Engineer: What can a binder do with a proline that sits right after a cysteine on a target loop? The target is a thioredoxin family protein from Microbacteriaceae, and the binder is a 71-residue minibinder.
Target sequence: MTRDLTPVPTVEVLHIDECPGWRLAAAGVRLALSNLGRDDVPVGEVLISSADEAAVTAFAGSPTILVNGVDLFPSDGRTADLACRVYRSATGLAPSPGAEQIESALRARL
Starting binder sequence: GRRRRRKFKFRLTPEEREELKEMLKNNRDELVAATGDEELIDKLEAAIENDNDEEINRYLYILFSYYFAAQ

Computed backbone of the complex, before any changes:
């Protein structure tokens, strides 16, 4: 057993249930972590149900994926509004990042 | 239950609106095939042209619901 005490990062998927794509984002995060051999990284699905809750996080619309509280896909769109988010994909705009986008971003951040 | 579902908006930057416009133009045949709804595509294009935020949100929500069903 190593004595490395480096904290294990946390991943959170902030979501509003009514917005499309958040379930795919959560599934994509879990798949990406498995592919990276990082099943040790906890994943939370965090419901945002008020503007006050959005305001105390780095929420940028549903879904927002945070690694240690920092947006995995940085944008200038941080918001306290209860809003749905769009992501860029190979074919245009989508309601969630694709699984390969998530894995690539997590590889760079973890 | 009896509670009304809340409606939530997509917040599109001017750049994202332009990207959406290009997506609709460049992928029209695929989008019509995936949704079965050419009128939906026309309405969303018109909403963007008219800067009608309410219509953009309405039709984009519908398109995204079809988009994942077709993937």
């Amino acid at each position: 057993m190593t004595r490395d005490l480096t904290p294990v990062p946390t991943v959170e998927v902030l979501h509003i249930d009514e917005c499309p794509g958040w379930r795919l984002a959560a599934a994509g995060v879990r798949l990406a972590l498995s592919n990276l051999g990082r099943d040790d990284v906890p994943v939370g699905e965090v419901l945002i149900s008020s503007a006050d809750e959005a305001a105390v996080t780095a929420f940028a619309g549903s879904p927002t994926i945070l690694v240690n509280g920092v947006d995995l896909f940085p944008s200038d769109g941080r918001t306290a509004d209860l809003a749905c988010r769009v992501y860029r994909s190979a074919t245009g705009l989508a309601p969630s990042p694709g699984a390969e986008q998530i894995e690539s971003a997590l590889r760079a951040r973890l | 239950g009896r509670r009304r579902r809340r409606k939530f908006k997509f917040r599109l930057t001017p750049e994202e609106r332009e990207e959406l416009k290009e997506m609709l133009k460049n992928n029209r045949d695929e989008l019509v095939a995936a949704t079965g709804d050419e009128e939906l595509i026309d309405k969303l294009e018109a909403a963007i042209e008219n800067d009608n935020d309410e219509e953009i949100n309405r039709y984009l929500y519908i398109l995204f619901s079809y988009y994942f069903a077709a993937q």

Analyst: It can surround that proline, Pro20, with aromatic side chains. In the starting design, binder Phe10, Tyr61 and Phe64 all rest against it. Phe64 also reaches target Val86, Leu93, Ala94 and Pro95. Around this greasy patch lie charged target residues: Glu18, Asp81 and Arg88. The structures here, like the binding outcomes, come from models; nothing is measured.

Engineer: Start with R11I in the binder's first loop and A69V in helix 3. Should I expect the pair to boost binding?

Analyst: No, expect no change; the prediction is level with the starting design, which stays the current lead. Arg11 forms a salt bridge with target Asp81 and lies against Ala83. Ile11 gives up the charge pair, touches Ala80 and Ala83, and hydrogen-bonds to Cys84 through its backbone. Val69 adds only a light contact with target Leu24. The new nonpolar contacts may offset the lost salt bridge.

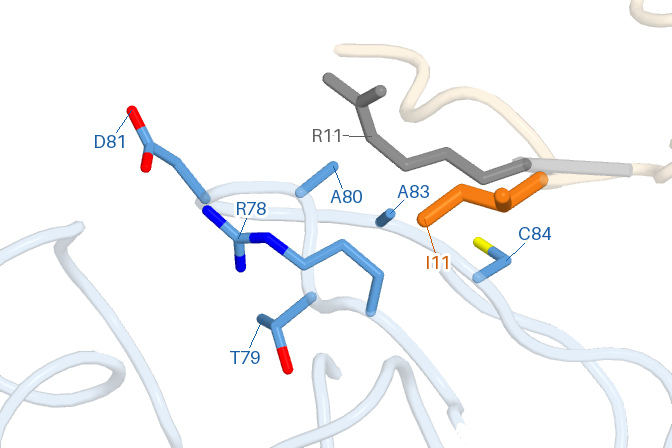
Close-up of R11I with target residues Arg78, Thr79, Ala80, Asp81, Ala83 and Cys84; the old side chain is gray, the new one orange and the target blue. Dashes in these pictures mark polar contacts in a single prediction; the description keeps to bonds found in a majority of the models.

Engineer: Next, R11N with F64R, the second in helix 3. Say whether this variant raises binding.

Analyst: It doesn't; predicted binding drops, and the lead stands. The model gives no reliable placement for either new side chain, so only the old contacts can guide us. Phe64 covers Pro20, Val86, Leu93, Ala94 and Pro95, and a charged arginine probably suits that nonpolar surface poorly. Asn11 also removes the charge that pairs with Asp81, so the blame can't be divided.

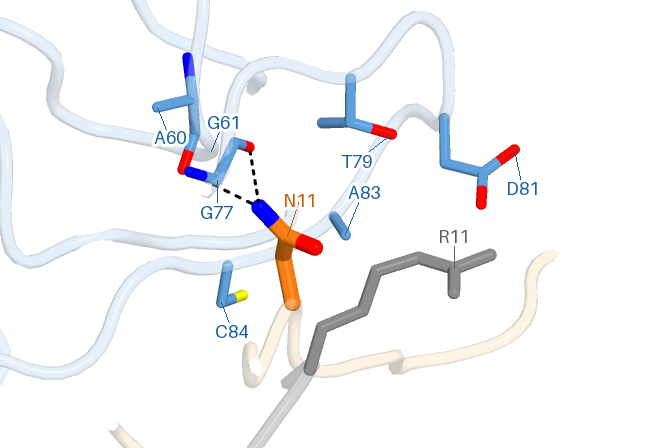
Close-up of R11N with target residues Ala60, Gly61, Gly77, Thr79, Asp81, Ala83 and Cys84.

Engineer: Rate F8L, R11N and L20N together as a modification to the binder's binding. The first two are in the loop, the third in helix 1.

Analyst: Neutral, most likely, so the lead is unchanged. The binder shifts in its modelled pose. Phe8 touches target Ile16, Glu18 and Leu82; Leu8 touches Glu18 and Cys84. Asn11 loses the Asp81 salt bridge, but its side chain hydrogen-bonds to the backbone of Ala60 and Gly77. Asn20 rests on Leu93, which Leu20 only grazes. Meanwhile Phe10 and Tyr61 both lose Pro20. Gains and losses may simply cancel.

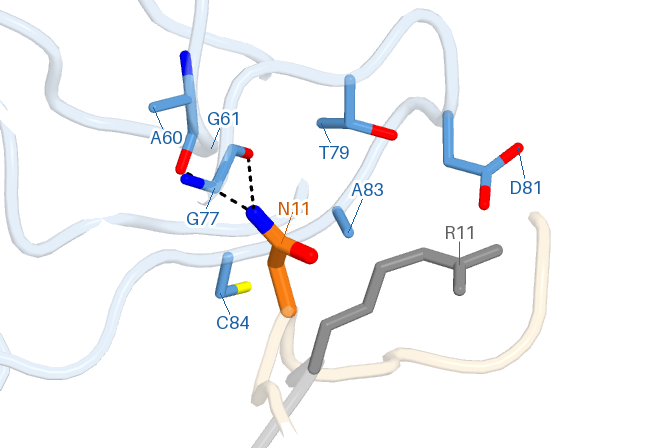
Close-up of R11N with target residues Ala60, Gly61, Gly77, Thr79, Asp81, Ala83 and Cys84.

Engineer: Now E19T in helix 1, with L60Y and F64L in helix 3. Should I expect a boost?

Analyst: No, expect a steep decline; the lead stays put. No trustworthy pose comes back for the new residues. In the lead, Glu19 pairs with target Arg88 and also touches Leu93, Leu60 lightly meets Val86, and Phe64 spans the nonpolar patch. Threonine has no charge to offer Arg88, and leucine is smaller than phenylalanine. Either could contribute, but the variant doesn't separate them.

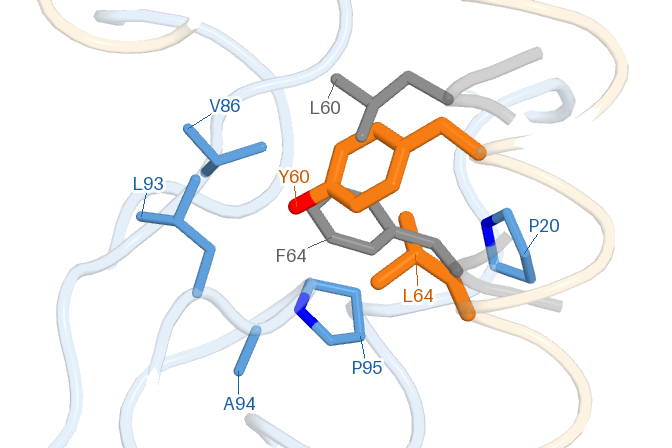
Close-up of F64L and L60Y with target residues Pro20, Val86, Leu93, Ala94 and Pro95.

Engineer: Two neighbours in helix 3: L60D and Y61L. Say whether they raise binding.

Analyst: They don't; predicted binding falls a long way, and neither is kept. Tyr61 lies against Pro20, and its side chain hydrogen-bonds to the backbone of Glu18. Leucine can't make that hydrogen bond. Asp60 also puts a charge where Leu60 lightly touches Val86. Again there is no dependable pose, so the split between the two is unknown.

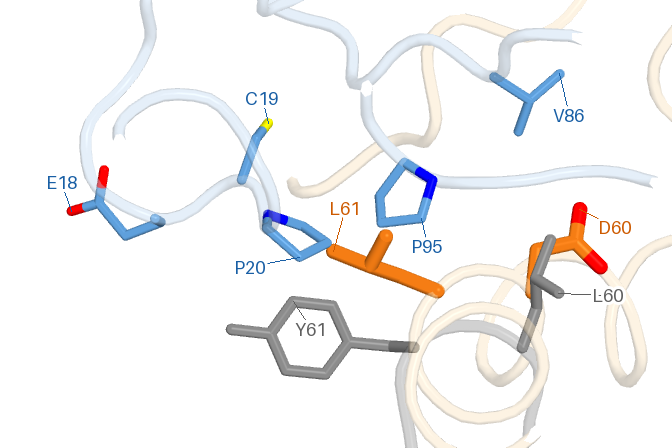
Close-up of Y61L and L60D, laid onto the earlier design's pose, with target residues Glu18, Cys19, Pro20, Val86 and Pro95.

Engineer: Rate R11I, L31F and F68Y as a modification. Position 31 is in helix 1, away from the target, and 68 is in helix 3.

Analyst: Beneficial, most likely, and all three changes enter the current lead. Ile11 keeps Ala83 but loses the Asp81 salt bridge. Tyr68 holds the same target residues as Phe68, Leu24 and Pro95. Residue 31 touches nothing before or after, while Phe10 gains Arg85. These contacts don't clearly explain the predicted gain, and no single change can claim it.

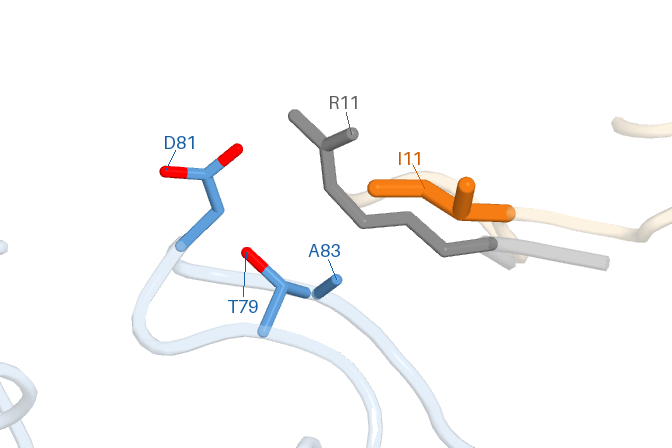
Close-up of R11I with target residues Thr79, Asp81 and Ala83.

Engineer: On that lead, take F8M in the loop, E15Q and E16W in helix 1, and Y61G in helix 3. Should I expect a boost?

Analyst: No, expect a decline; none of the four is carried forward. Met8 trades Ile16, Glu18 and Leu82 for Cys84. Gln15 just grazes Asp76. Trp16 gives up Glu16's salt bridge with Arg88 to lie against Val86 and Tyr87. Gly61 has no side chain to reach Pro20 or the Glu18 backbone. The pose shifts too, and Phe10 loses Pro20. The lost aromatic contact with Pro20 may hurt, but four changes are mixed here.

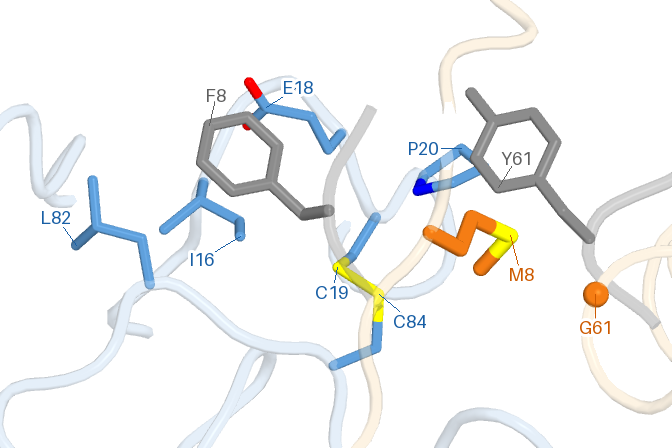
Close-up of F8M and Y61G with target residues Ile16, Glu18, Cys19, Pro20, Leu82 and Cys84.

Engineer: Now G1N at the start of the chain, E16I and R17L in helix 1, and I62V in helix 3. Say whether this raises binding.

Analyst: It does, by prediction, and all four changes join the lead. Only residue 16 touches the target: Glu16's salt bridge with Arg88 gives way to Ile16 resting on Val86. Ile11 gains a backbone hydrogen bond with Cys84, while Phe10 loses Arg85 and Leu12 loses Val86. A nonpolar side chain plausibly suits Val86, though the other three changes could matter as well.

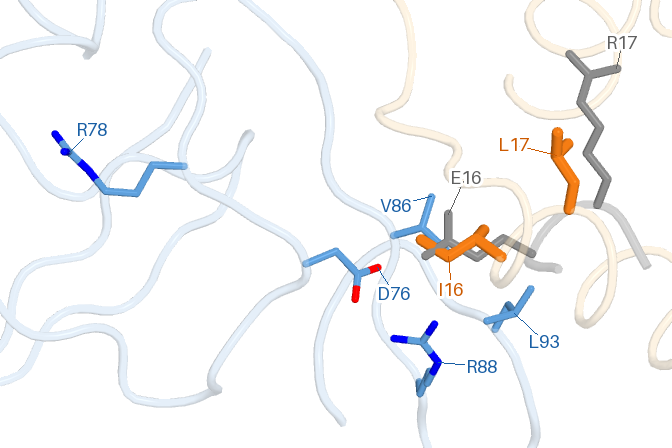
Close-up of E16I and R17L with target residues Asp76, Arg78, Val86, Arg88 and Leu93.

Engineer: A single change in helix 3: F64V. Rate it as a modification to binding.

Analyst: Harmful, most likely, and severely so; Phe64 stays. It touches Val86, Leu93, Ala94 and Pro95, whereas Val64 reaches only Pro20 and Pro95. Phe10 also loses Pro20, and Leu20 loses Leu93. With nothing else changed, the predicted loss belongs to this substitution. Valine is probably too small to cover the patch.

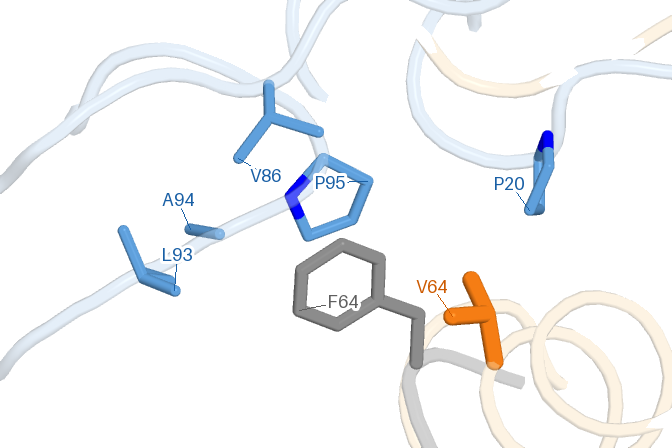
Close-up of F64V with target residues Pro20, Val86, Leu93, Ala94 and Pro95.

Engineer: F8V in the loop and A69V in helix 3. Should I expect this pair to boost binding?

Analyst: Yes, a boost is likely, and both changes go into the lead. Val8 keeps Glu18 but drops Ile16 and Leu82. Val69 now lies against Pro20, where Ala69 has no steady contact. Tyr61 keeps Pro20 but loses its hydrogen bond to the Glu18 backbone. The new nonpolar contact at Pro20 may help, but the pair isn't separated.

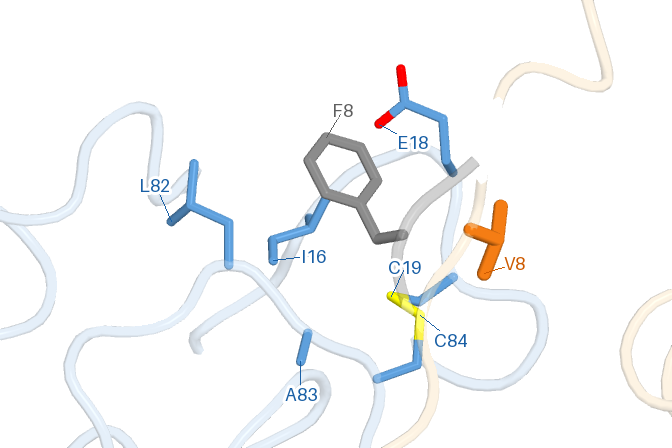
Close-up of F8V with target residues Ile16, Glu18, Cys19, Leu82, Ala83 and Cys84.

Engineer: Back to helix 1, with I16K alone. Say whether it raises binding.

Analyst: It doesn't; predicted binding is flat, so Ile16 remains. Lys16 still touches Val86 and adds a side-chain hydrogen bond to that residue's backbone. It also sits close to Arg88, another positive charge, and Tyr68 loses Leu93. The extra hydrogen bond may be offset by the like charges.

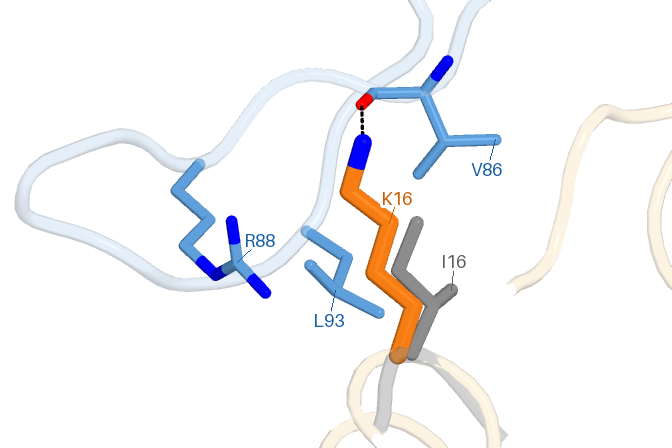
Close-up of I16K with target residues Val86, Arg88 and Leu93.

Engineer: Rate K9I in the loop with Y61H, F64I and V69F in helix 3.

Analyst: Harmful, most likely, by a wide margin; the lead is unchanged. Ile9 keeps the backbone hydrogen bond with Cys84 and adds Ala83. Phe69 gains a broad contact with Pro20, Gly21, Leu24 and Pro95. But His61 touches nothing steadily, Ile64 keeps only Pro95, and Phe10 loses Pro20. The larger residue 69 apparently doesn't make up for the losses, though the changes come as a group.

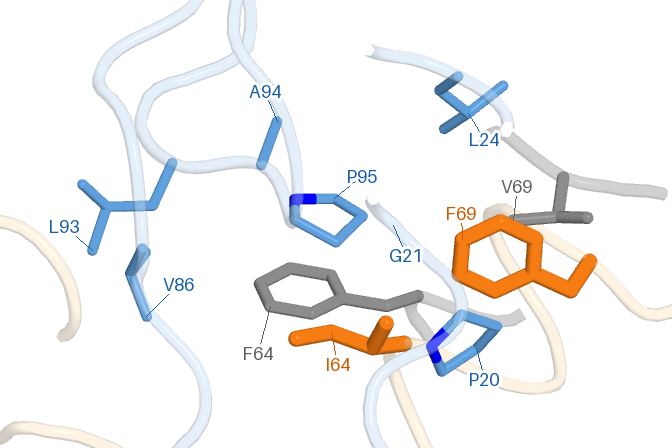
Close-up of F64I and V69F with target residues Pro20, Gly21, Leu24, Val86, Leu93, Ala94 and Pro95.

Engineer: L63F, alone in helix 3, at a position that doesn't touch the target. Should I expect a boost?

Analyst: Yes, a boost is likely, and L63F joins the lead. Phe63 makes no target contact either. The one recorded gain is elsewhere: Tyr68 now hydrogen-bonds to Thr91. Any benefit must therefore be indirect, and the contacts don't show how it arises.

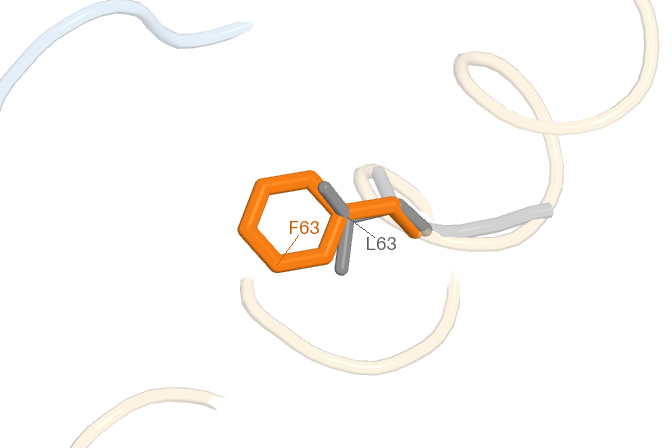
Close-up of L63F, with no target residue near enough to be drawn.

Engineer: F10V in the loop, I16Q in helix 1 and Y61E in helix 3. Say whether they raise binding.

Analyst: They don't; they lower it drastically in the prediction, and the lead keeps its residues. Phe10 touches Pro20, Cys84 and Val86, Ile16 touches Val86, and Tyr61 touches Pro20. The variant has no reliable pose. Replacing these with a smaller, a polar and a charged side chain probably weakens the nonpolar contact, but the shares can't be assigned.

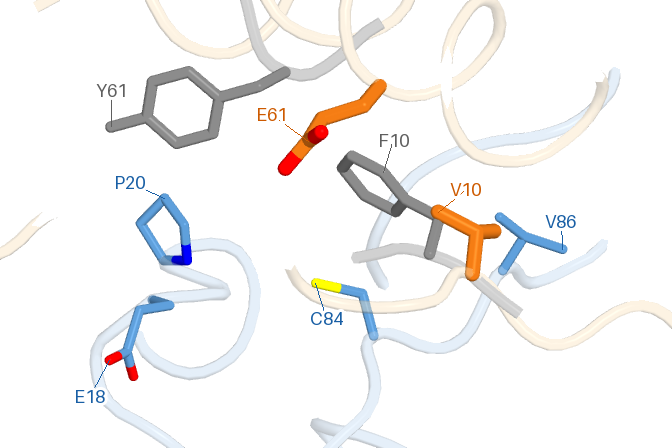
Close-up of F10V and Y61E with target residues Glu18, Pro20, Cys84 and Val86.

Engineer: Rate R6H, near the start of the chain, with N26D in helix 1.

Analyst: Neutral, most likely, so neither is adopted. Arg6 forms a salt bridge with Glu18, and His6 has no steady contact. Neighbouring Arg5 takes over that salt bridge, which may be why little changes. Residue 26 touches nothing either way.

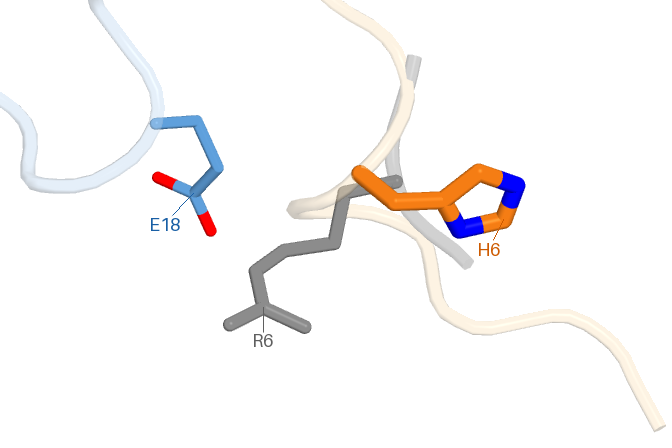
Close-up of R6H with target residue Glu18.

Engineer: And R5H with K7N, in the same stretch. Should I expect a boost?

Analyst: No, expect no change, and the lead stays as it is. His5 rests on Glu18, which Arg5 doesn't touch in the lead. Residue 7 has no steady contact before or after. One extra contact at this edge seems to count for little.

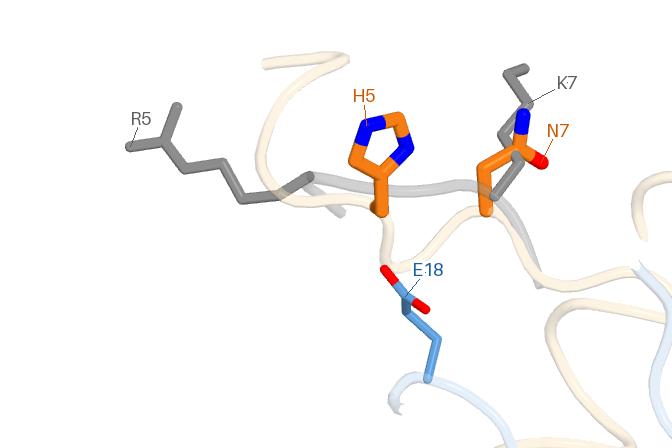
Close-up of R5H and K7N with target residue Glu18.

Engineer: So which design finishes on top?

Analyst: The lead that takes in L63F, predicted to bind far better than the starting design. It also carries G1N, F8V, R11I, E16I, R17L, L31F, I62V, F68Y and A69V.
Final binder sequence: NRRRRRKVKFILTPEILEELKEMLKNNRDEFVAATGDEELIDKLEAAIENDNDEEINRYLYVFFSYYYVAQ

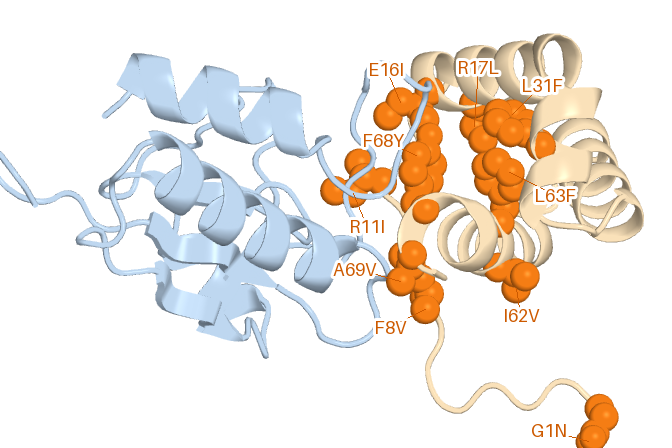
The whole final complex, with the target pale blue, the binder pale orange and the side chains that differ from the start shown as orange spheres.

Engineer: What does this target want from a binder, then?

Analyst: The predictions favor a large aromatic at 64 above all. Valine alone is sharply worse there, and the variants with arginine, leucine or isoleucine also lose. Tyr61 looks important beside Pro20: leucine, glycine, histidine and glutamate all appear in losing variants, though never alone. Phe10 belongs to the same cluster, but its only test is in a group.

Around that core, the needs are looser. Position 16 accepts isoleucine or lysine against Val86, while tryptophan and glutamine appear only in losing groups. Position 11 tolerates isoleucine, so the Asp81 salt bridge seems dispensable. Valine at 8 and 69 belongs to a winning pair, but neither is proven alone. Tyr68 can hydrogen-bond to Thr91, and Lys9 offers a backbone hydrogen bond to Cys84. Glu19 matches Arg88 in charge and is worth keeping, though its one replacement comes in a mixed variant. Near Glu18, a positive charge at 5 or 6 fits, but the exact residue seems to matter little.

Avoid shrinking Phe64 or putting a charge there, and be wary of stripping the aromatic from 61. Don't ignore positions away from the interface either: L63F is predicted to help without touching the target.